# Side-chain replacements in a minibinder against a GspE N-terminal domain-containing protein

The target is the type II secretion system protein GspE N-terminal domain-containing protein from Eneladusvirus BF.

Target sequence: MTTIIVTRNTNIGSINELIELINKHGSENVTIKSMYNLLSSSNCSVQELYNLLQVLNSESAGVLINNILDDNRLYNKVLENSEFTETQINEHLYDIAVAKKAHIQNVRTSTTIEQLNKLAEANIAPLYYVEVLPVIDLPFIQKYGEQMDLLGVVRNSRNPAVVAFAQNLLNNKE

Starting minibinder: QSKRPPTDAEIEAAAALILAEAKRRFPDSADGLYKEVKKMVRAELPNASPSTVAFTSEDIIEKVLANIERRRRAQ

Computed backbone of the complex, before any changes:
């Protein structure tokens, strides 16, 4: 009955302990700050990071990945603290980087609205650069417009309904 | 205008408002706290990045948890 929320103040000794807490309490009850703090302060292997990302829901995994990739010190710390050879490190980091880069690239190259919706629902990474895609339709921008570059939509879209909706959101400040 | 990331002042104002509401709704239990606070932050700061939403939410959550603990110790 009582919900336990794991925060940066929770005493967590290892990535494996963090994974156990996520499995026990759910990733909705484990803060990104607790994960980031542990990764920054410990000798996390690339395999441990991969295992952590696998147990997170898509939203939490996406936020954590973005923070790791945007923090050169943490990224390099993960590389330096690995117990793997340089070749093995590159393979594991390639898999992590490939997952994020593949998501971003798949979004950028989507040729159908069905594929784009599937990628947006997975939420592995932010919807970077979607505003230049000709496949964007009214339902898509109605659902995801708050995550999109609306000025980019207005400039690039040839769909009048999409442009009108984007302009309305830009004009309508709540 | 609506695309611009929130300023630090806007984030602080939103956080103060949401904290008061979260303490009211979650005085003794953290059930659903994370999800509801994140929803409130997204509503108040629609142009905030996912990282800003996550970290702002988590700062609020920590304060609500401290309030729950303070109330429990007072019993």
């Amino acid at each position: 009955m009582t919900t336990i929320i794991v925060t940066r103040n929770t005493n967590i000794g290892s990535i494996n302990e963090l994974i156990e807490l996520i499995n026990k309490h759910g990733s909705e009850n484990v803060t990104i700050k607790s994960m980031y703090n542990l990764l920054s302060s410990s000798n996390c292997s690339v395999q441990e990071l991969y295992n952590l990302l696998q147990v997170l829901n898509s939203e939490s995994a996406g936020v954590l990945i973005n923070n790791i990739l945007d923090d050169n010190r943490l990224y390099n710390k993960v590389l330096e603290n690995s117990e793997f050879t340089e070749t093995q490190i590159n393979e594991h980091l390639y898999d992590i980087a490939v997952a994020k880069k593949a998501h971003i690239q798949n979004v950028r190259t989507s040729t159908t609205i069905e594929q784009l919706n599937k990628l947006a629902e997975a939420n592995i990474a932010p919807l970077y650069y979607v505003e230049v895609l000709p496949v964007i339709d009214l339902p898509f921008i109605q659902k995801y417009g708050e995550q999109m570059d609306l000025l980019g939509v207005v400039r690039n879209s040839r769909n009048p309904a999409v442009v009108a909706f984007a302009q309305n959101l830009l004009n309508n400040k709540e | 205008q609506s695309k611009r990331p929130p300023t630090d002042a806007e984030i602080e104002a939103a956080a103060a408002l949401i904290l008061a509401e979260a303490k009211r709704r979650f005085p003794d239990s953290a059930d659903g706290l994370y999800k509801e606070v994140k929803k409130m932050v997204r509503a108040e700061l629609p142009n905030a990045s996912p990282s800003t939403v996550a970290f702002t939410s988590e700062d609020i959550i920590e304060k609500v948890l401290a309030n729950i603990e303070r109330r429990r110790r007072a019993q």

All structures and binding changes described here are computational predictions, not measurements.

## Along binder helix 3

The first variant replaces P50 of the starting binder, which grazes target V63, with isoleucine. Where P50I is made, predicted affinity falls. No reliable pose emerges; a branched side chain may suit the start of helix 3 poorly. The starting design remains the reference, the best design so far.

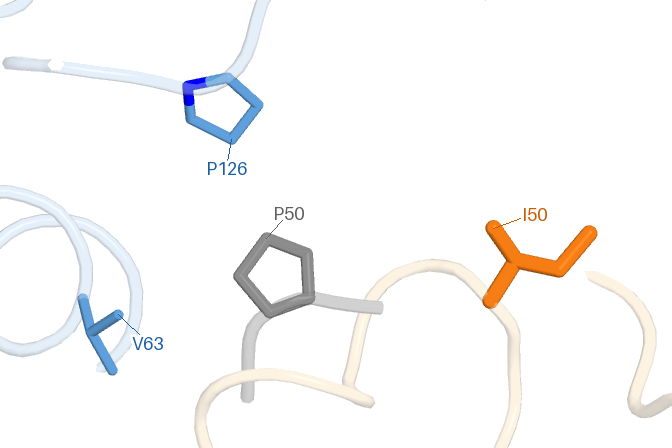
P50I overlaid on the reference pose near target V63 and P126, with the old side chain gray, the new one orange and target residues blue. Only one of the repeated predictions is pictured each time, with dashes for its possible hydrogen bonds; the description keeps to bonds found in a majority of the models.

I61V shortens a binder side chain that rests against target I5. It is predicted to be neutral for binding and is not kept. Valine still reaches I5, so the extra carbon seems dispensable, although binder Y34 loses its contact with target E28.

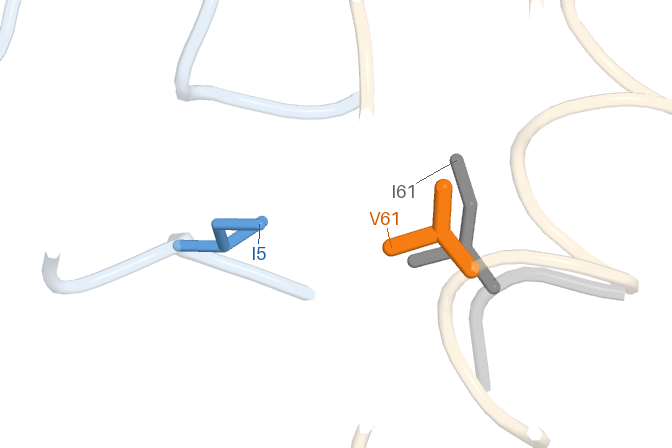
I61V beside target I5.

The next variant combines S2A, F55L and L65V. Binder S2 has no consistent partner, F55 lies against target I32, K33 and N67, and L65 against target I5. The computed effect on binding is a reduction, and the reference stands. The pose becomes uncertain, perhaps because two hydrophobic side chains shrink together, but no single replacement can be blamed.

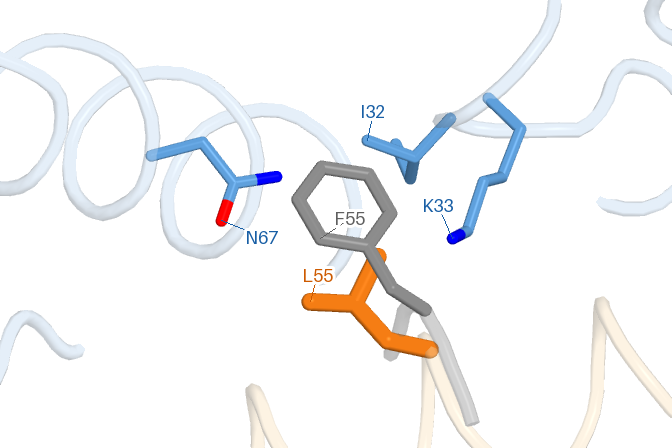
F55L with target I32, K33 and N67.

P50D puts an acid in place of the proline that brushes target V63. The predicted verdict is improved binding, and this variant becomes the reference. The contacts do not explain the gain, since D50 approaches the like charge of target E59. Aspartate often stabilizes the first turn of a helix, which might matter here.

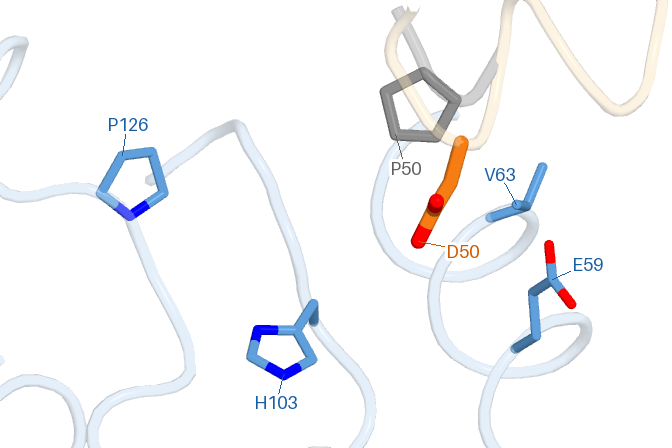
P50D among target E59, V63, H103 and P126.

E58K reverses the charge of a binder residue that lies along target T31, I32 and K33 and hydrogen-bonds to the backbone of the last two. With this replacement, modelled affinity drops sharply, and E58 is retained. The variant has no dependable pose. Lysine cannot accept hydrogen bonds from backbone amides as a carboxylate can, and it may also repel target K33.

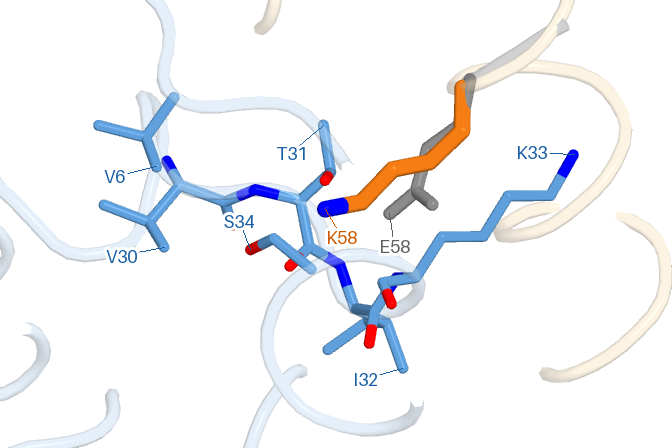
E58K overlaid on the reference pose near target T31, I32, K33 and S34.

## The faces opposite target I5, K33 and E59

K3R, A30P and F55E are made together. Binder K3 has no stable contact, A30 sits against target I5, and F55 covers target I32, K33 and N67. The set is predicted to benefit binding and becomes the reference. R3 remains unengaged, P30 keeps the I5 contact, and E55 only skims target K33. Proline may stiffen the loop and glutamate may complement the lysine, but their contributions cannot be separated.

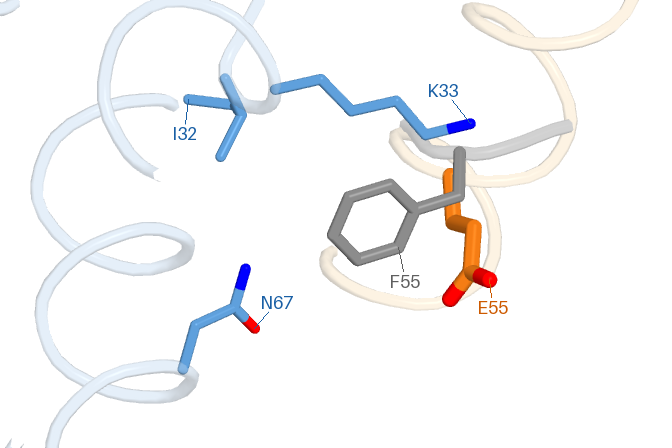
F55E with target I32, K33 and N67.

The following variant carries L33E, E55Q and E62F. In the reference, binder L33 leans on target I5, E55 lightly meets target K33, and E62 forms a salt bridge with target R8. The expected effect on binding is a large reduction, so none is kept. No convincing pose is found. Placing charge against hydrophobic I5 and removing the partner of R8 are both plausible causes.

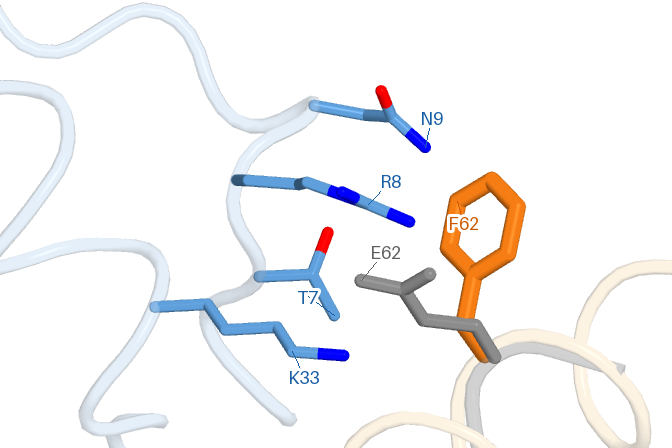
E62F overlaid on the reference pose near target T7, R8, N9 and K33.

Y34R, K38R and D59A alter binder Y34, which lies against target E28 and T31, and two salt bridges: binder K38 to target E59, and binder D59 to target K33. The modelled verdict is greatly reduced binding, and the reference is unchanged. The complex cannot be placed with confidence. Alanine cannot pair with K33, though either arginine could also be responsible.

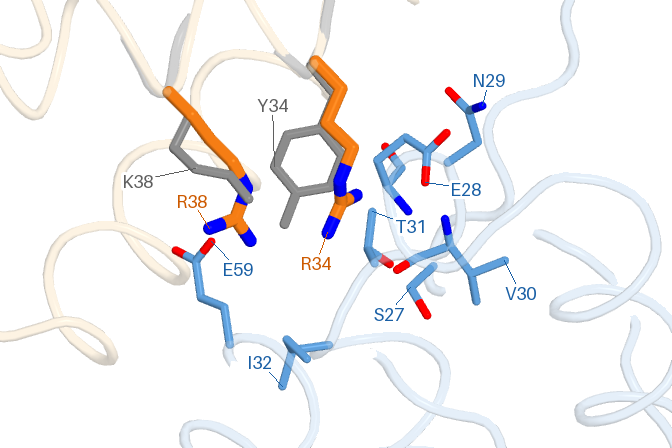
Y34R and K38R overlaid on the reference pose near target E28, T31, I32 and E59.

## The binder loop and helix 2

D31L replaces a binder loop residue in light contact with target M1 and T3. Here predicted affinity falls steeply, and aspartate stays. Leucine only grazes T3. Aspartate hydrogen-bonds to T3 in the starting model, which suggests that this site rewards a polar group, either for that bond or for shaping the loop.

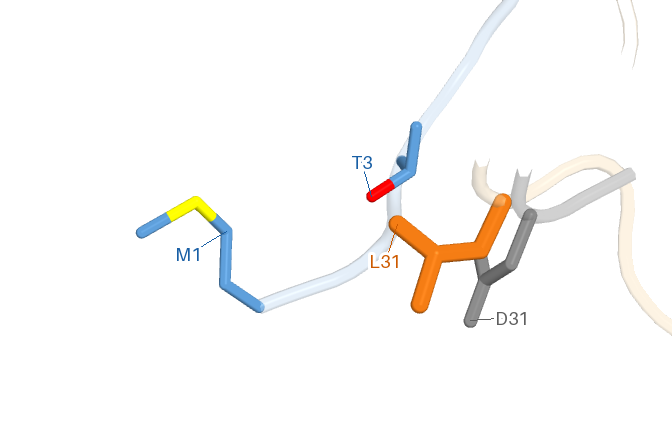
D31L beside target M1 and T3.

Y34L exchanges the binder ring that rests on target E28 and T31 for a smaller aliphatic group. Relative to the reference, it is predicted to be strongly beneficial, and it is carried forward. Leucine makes only glancing contact with target I5, E28 and T31, so added packing hardly accounts for the gain. A compact, helix-favoring side chain may let neighboring residues settle better.

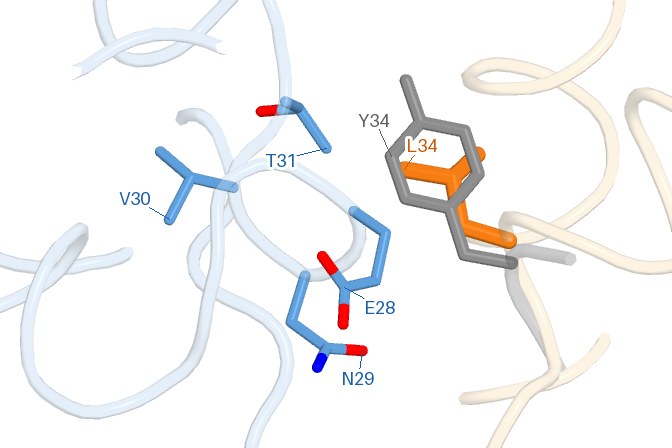
Y34L near target E28, N29, V30 and T31.

## Positions around target I32, V63 and R8

A54T enlarges a binder residue that sits against target V63. Its computed effect on binding is neutral, so the reference keeps alanine. Threonine touches target I32 as well as V63, apparently fitting the space without net benefit.

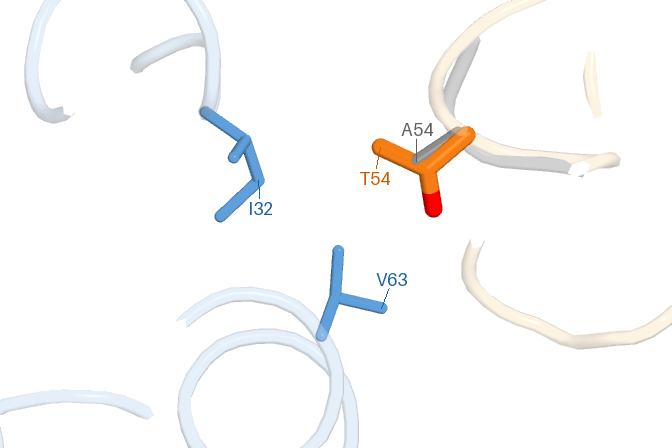
A54T with target I32 and V63.

E58W puts a bulky ring where the binder glutamate contacts target T31 and bonds to the backbone of I32 and K33. The predicted verdict is much weaker binding, and the variant is dropped. As with lysine, no trustworthy pose results. Both replacements remove the carboxylate, supporting the inference that its backbone hydrogen bonds anchor the interface.

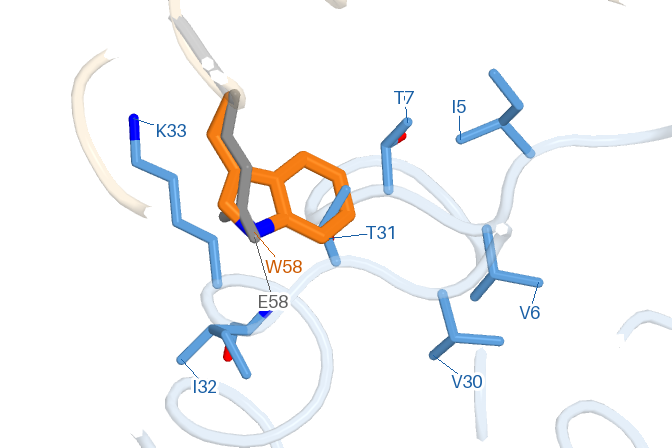
E58W overlaid on the reference pose near target I5, T7, T31, I32 and K33.

A54I returns to the binder alanine facing target V63. Where it is made, expected affinity declines sharply, and alanine is again retained. Isoleucine reaches target I32, E59 and V63, yet wider contact does not help. Since threonine is tolerated, the larger side chain probably crowds the site or shields E59 from water.

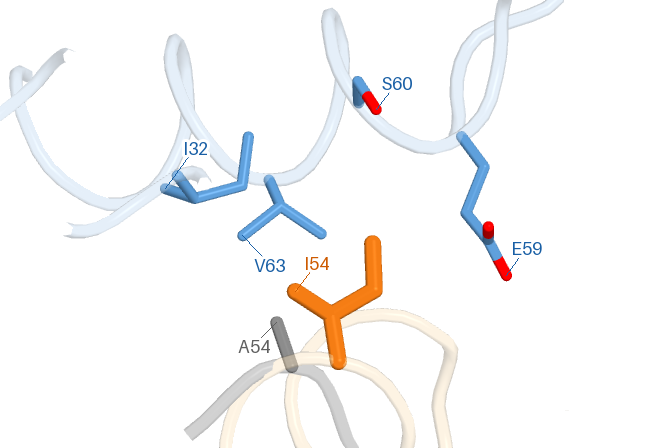
A54I among target I32, E59, S60 and V63.

Another variant joins K35P, A54T and I61V. Binder K35 has no lasting target contact, while A54 meets target V63 and I61 meets target I5. The combination is predicted to be neutral for binding and is not adopted. P35 now touches target E28, T54 adds target I32, V61 holds I5, and binder E62 gains packing against target R8. The result agrees with the neutrality of A54T and I61V individually.

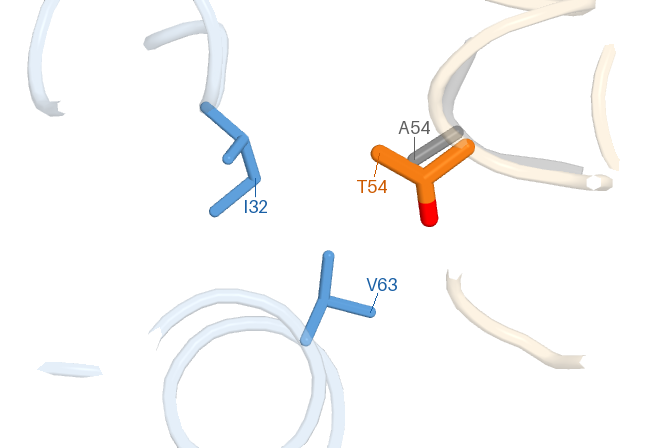
A54T with target I32 and V63.

P30A, K35L and E62I change the binder proline on target I5, the unengaged K35, and the glutamate paired with target R8. Their modelled effect on binding is a large reduction, and the reference stands. The pose is unresolved. Both variants that make position 62 hydrophobic fare badly, which points to the salt bridge, although neither isolates it.

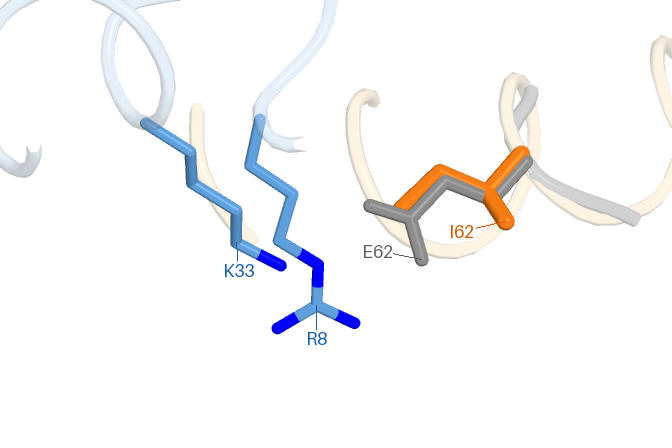
E62I overlaid on the reference pose near target R8 and K33.

## What the target asks of a binder

The best design carries K3R, A30P, Y34L, P50D and F55E. It has a confidently modelled interface and is predicted to bind far better than the starting design.

Final minibinder: QSRRPPTDAEIEAAAALILAEAKRRFPDSPDGLLKEVKKMVRAELPNASDSTVAETSEDIIEKVLANIERRRRAQ

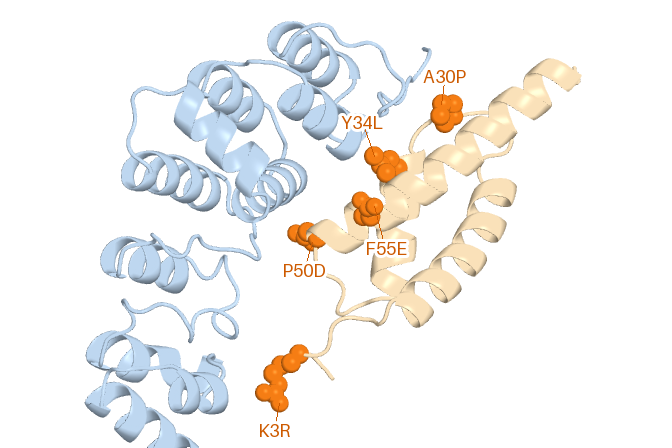
The whole final complex, with the target pale blue, the binder pale orange and side chains that differ from the start as orange spheres.

The predictions favor glutamate at binder position 58, bonded to the backbone of target I32 and K33, and aspartate at 31, bonded to target T3. Hydrophobic binder residues P30, L33, I61 and L65 gather around target I5, with valine tolerated at 61. Salt bridges join binder K38 and R42 to target E59, binder D59 to target K33, and binder E62 to target R8, though none is tested alone. At the start of helix 3, binder S49 meets target Q105 and S51 hydrogen-bonds to target N66.

The predictions also prefer leucine to tyrosine at binder position 34, aspartate at 50, and alanine or threonine at 54, opposite target V63. They disfavor isoleucine at 50 or 54, leucine at 31, and lysine or tryptophan at 58. Less certainly, they argue against placing charge beside target I5 or trading the salt-bridging acids for nonpolar side chains.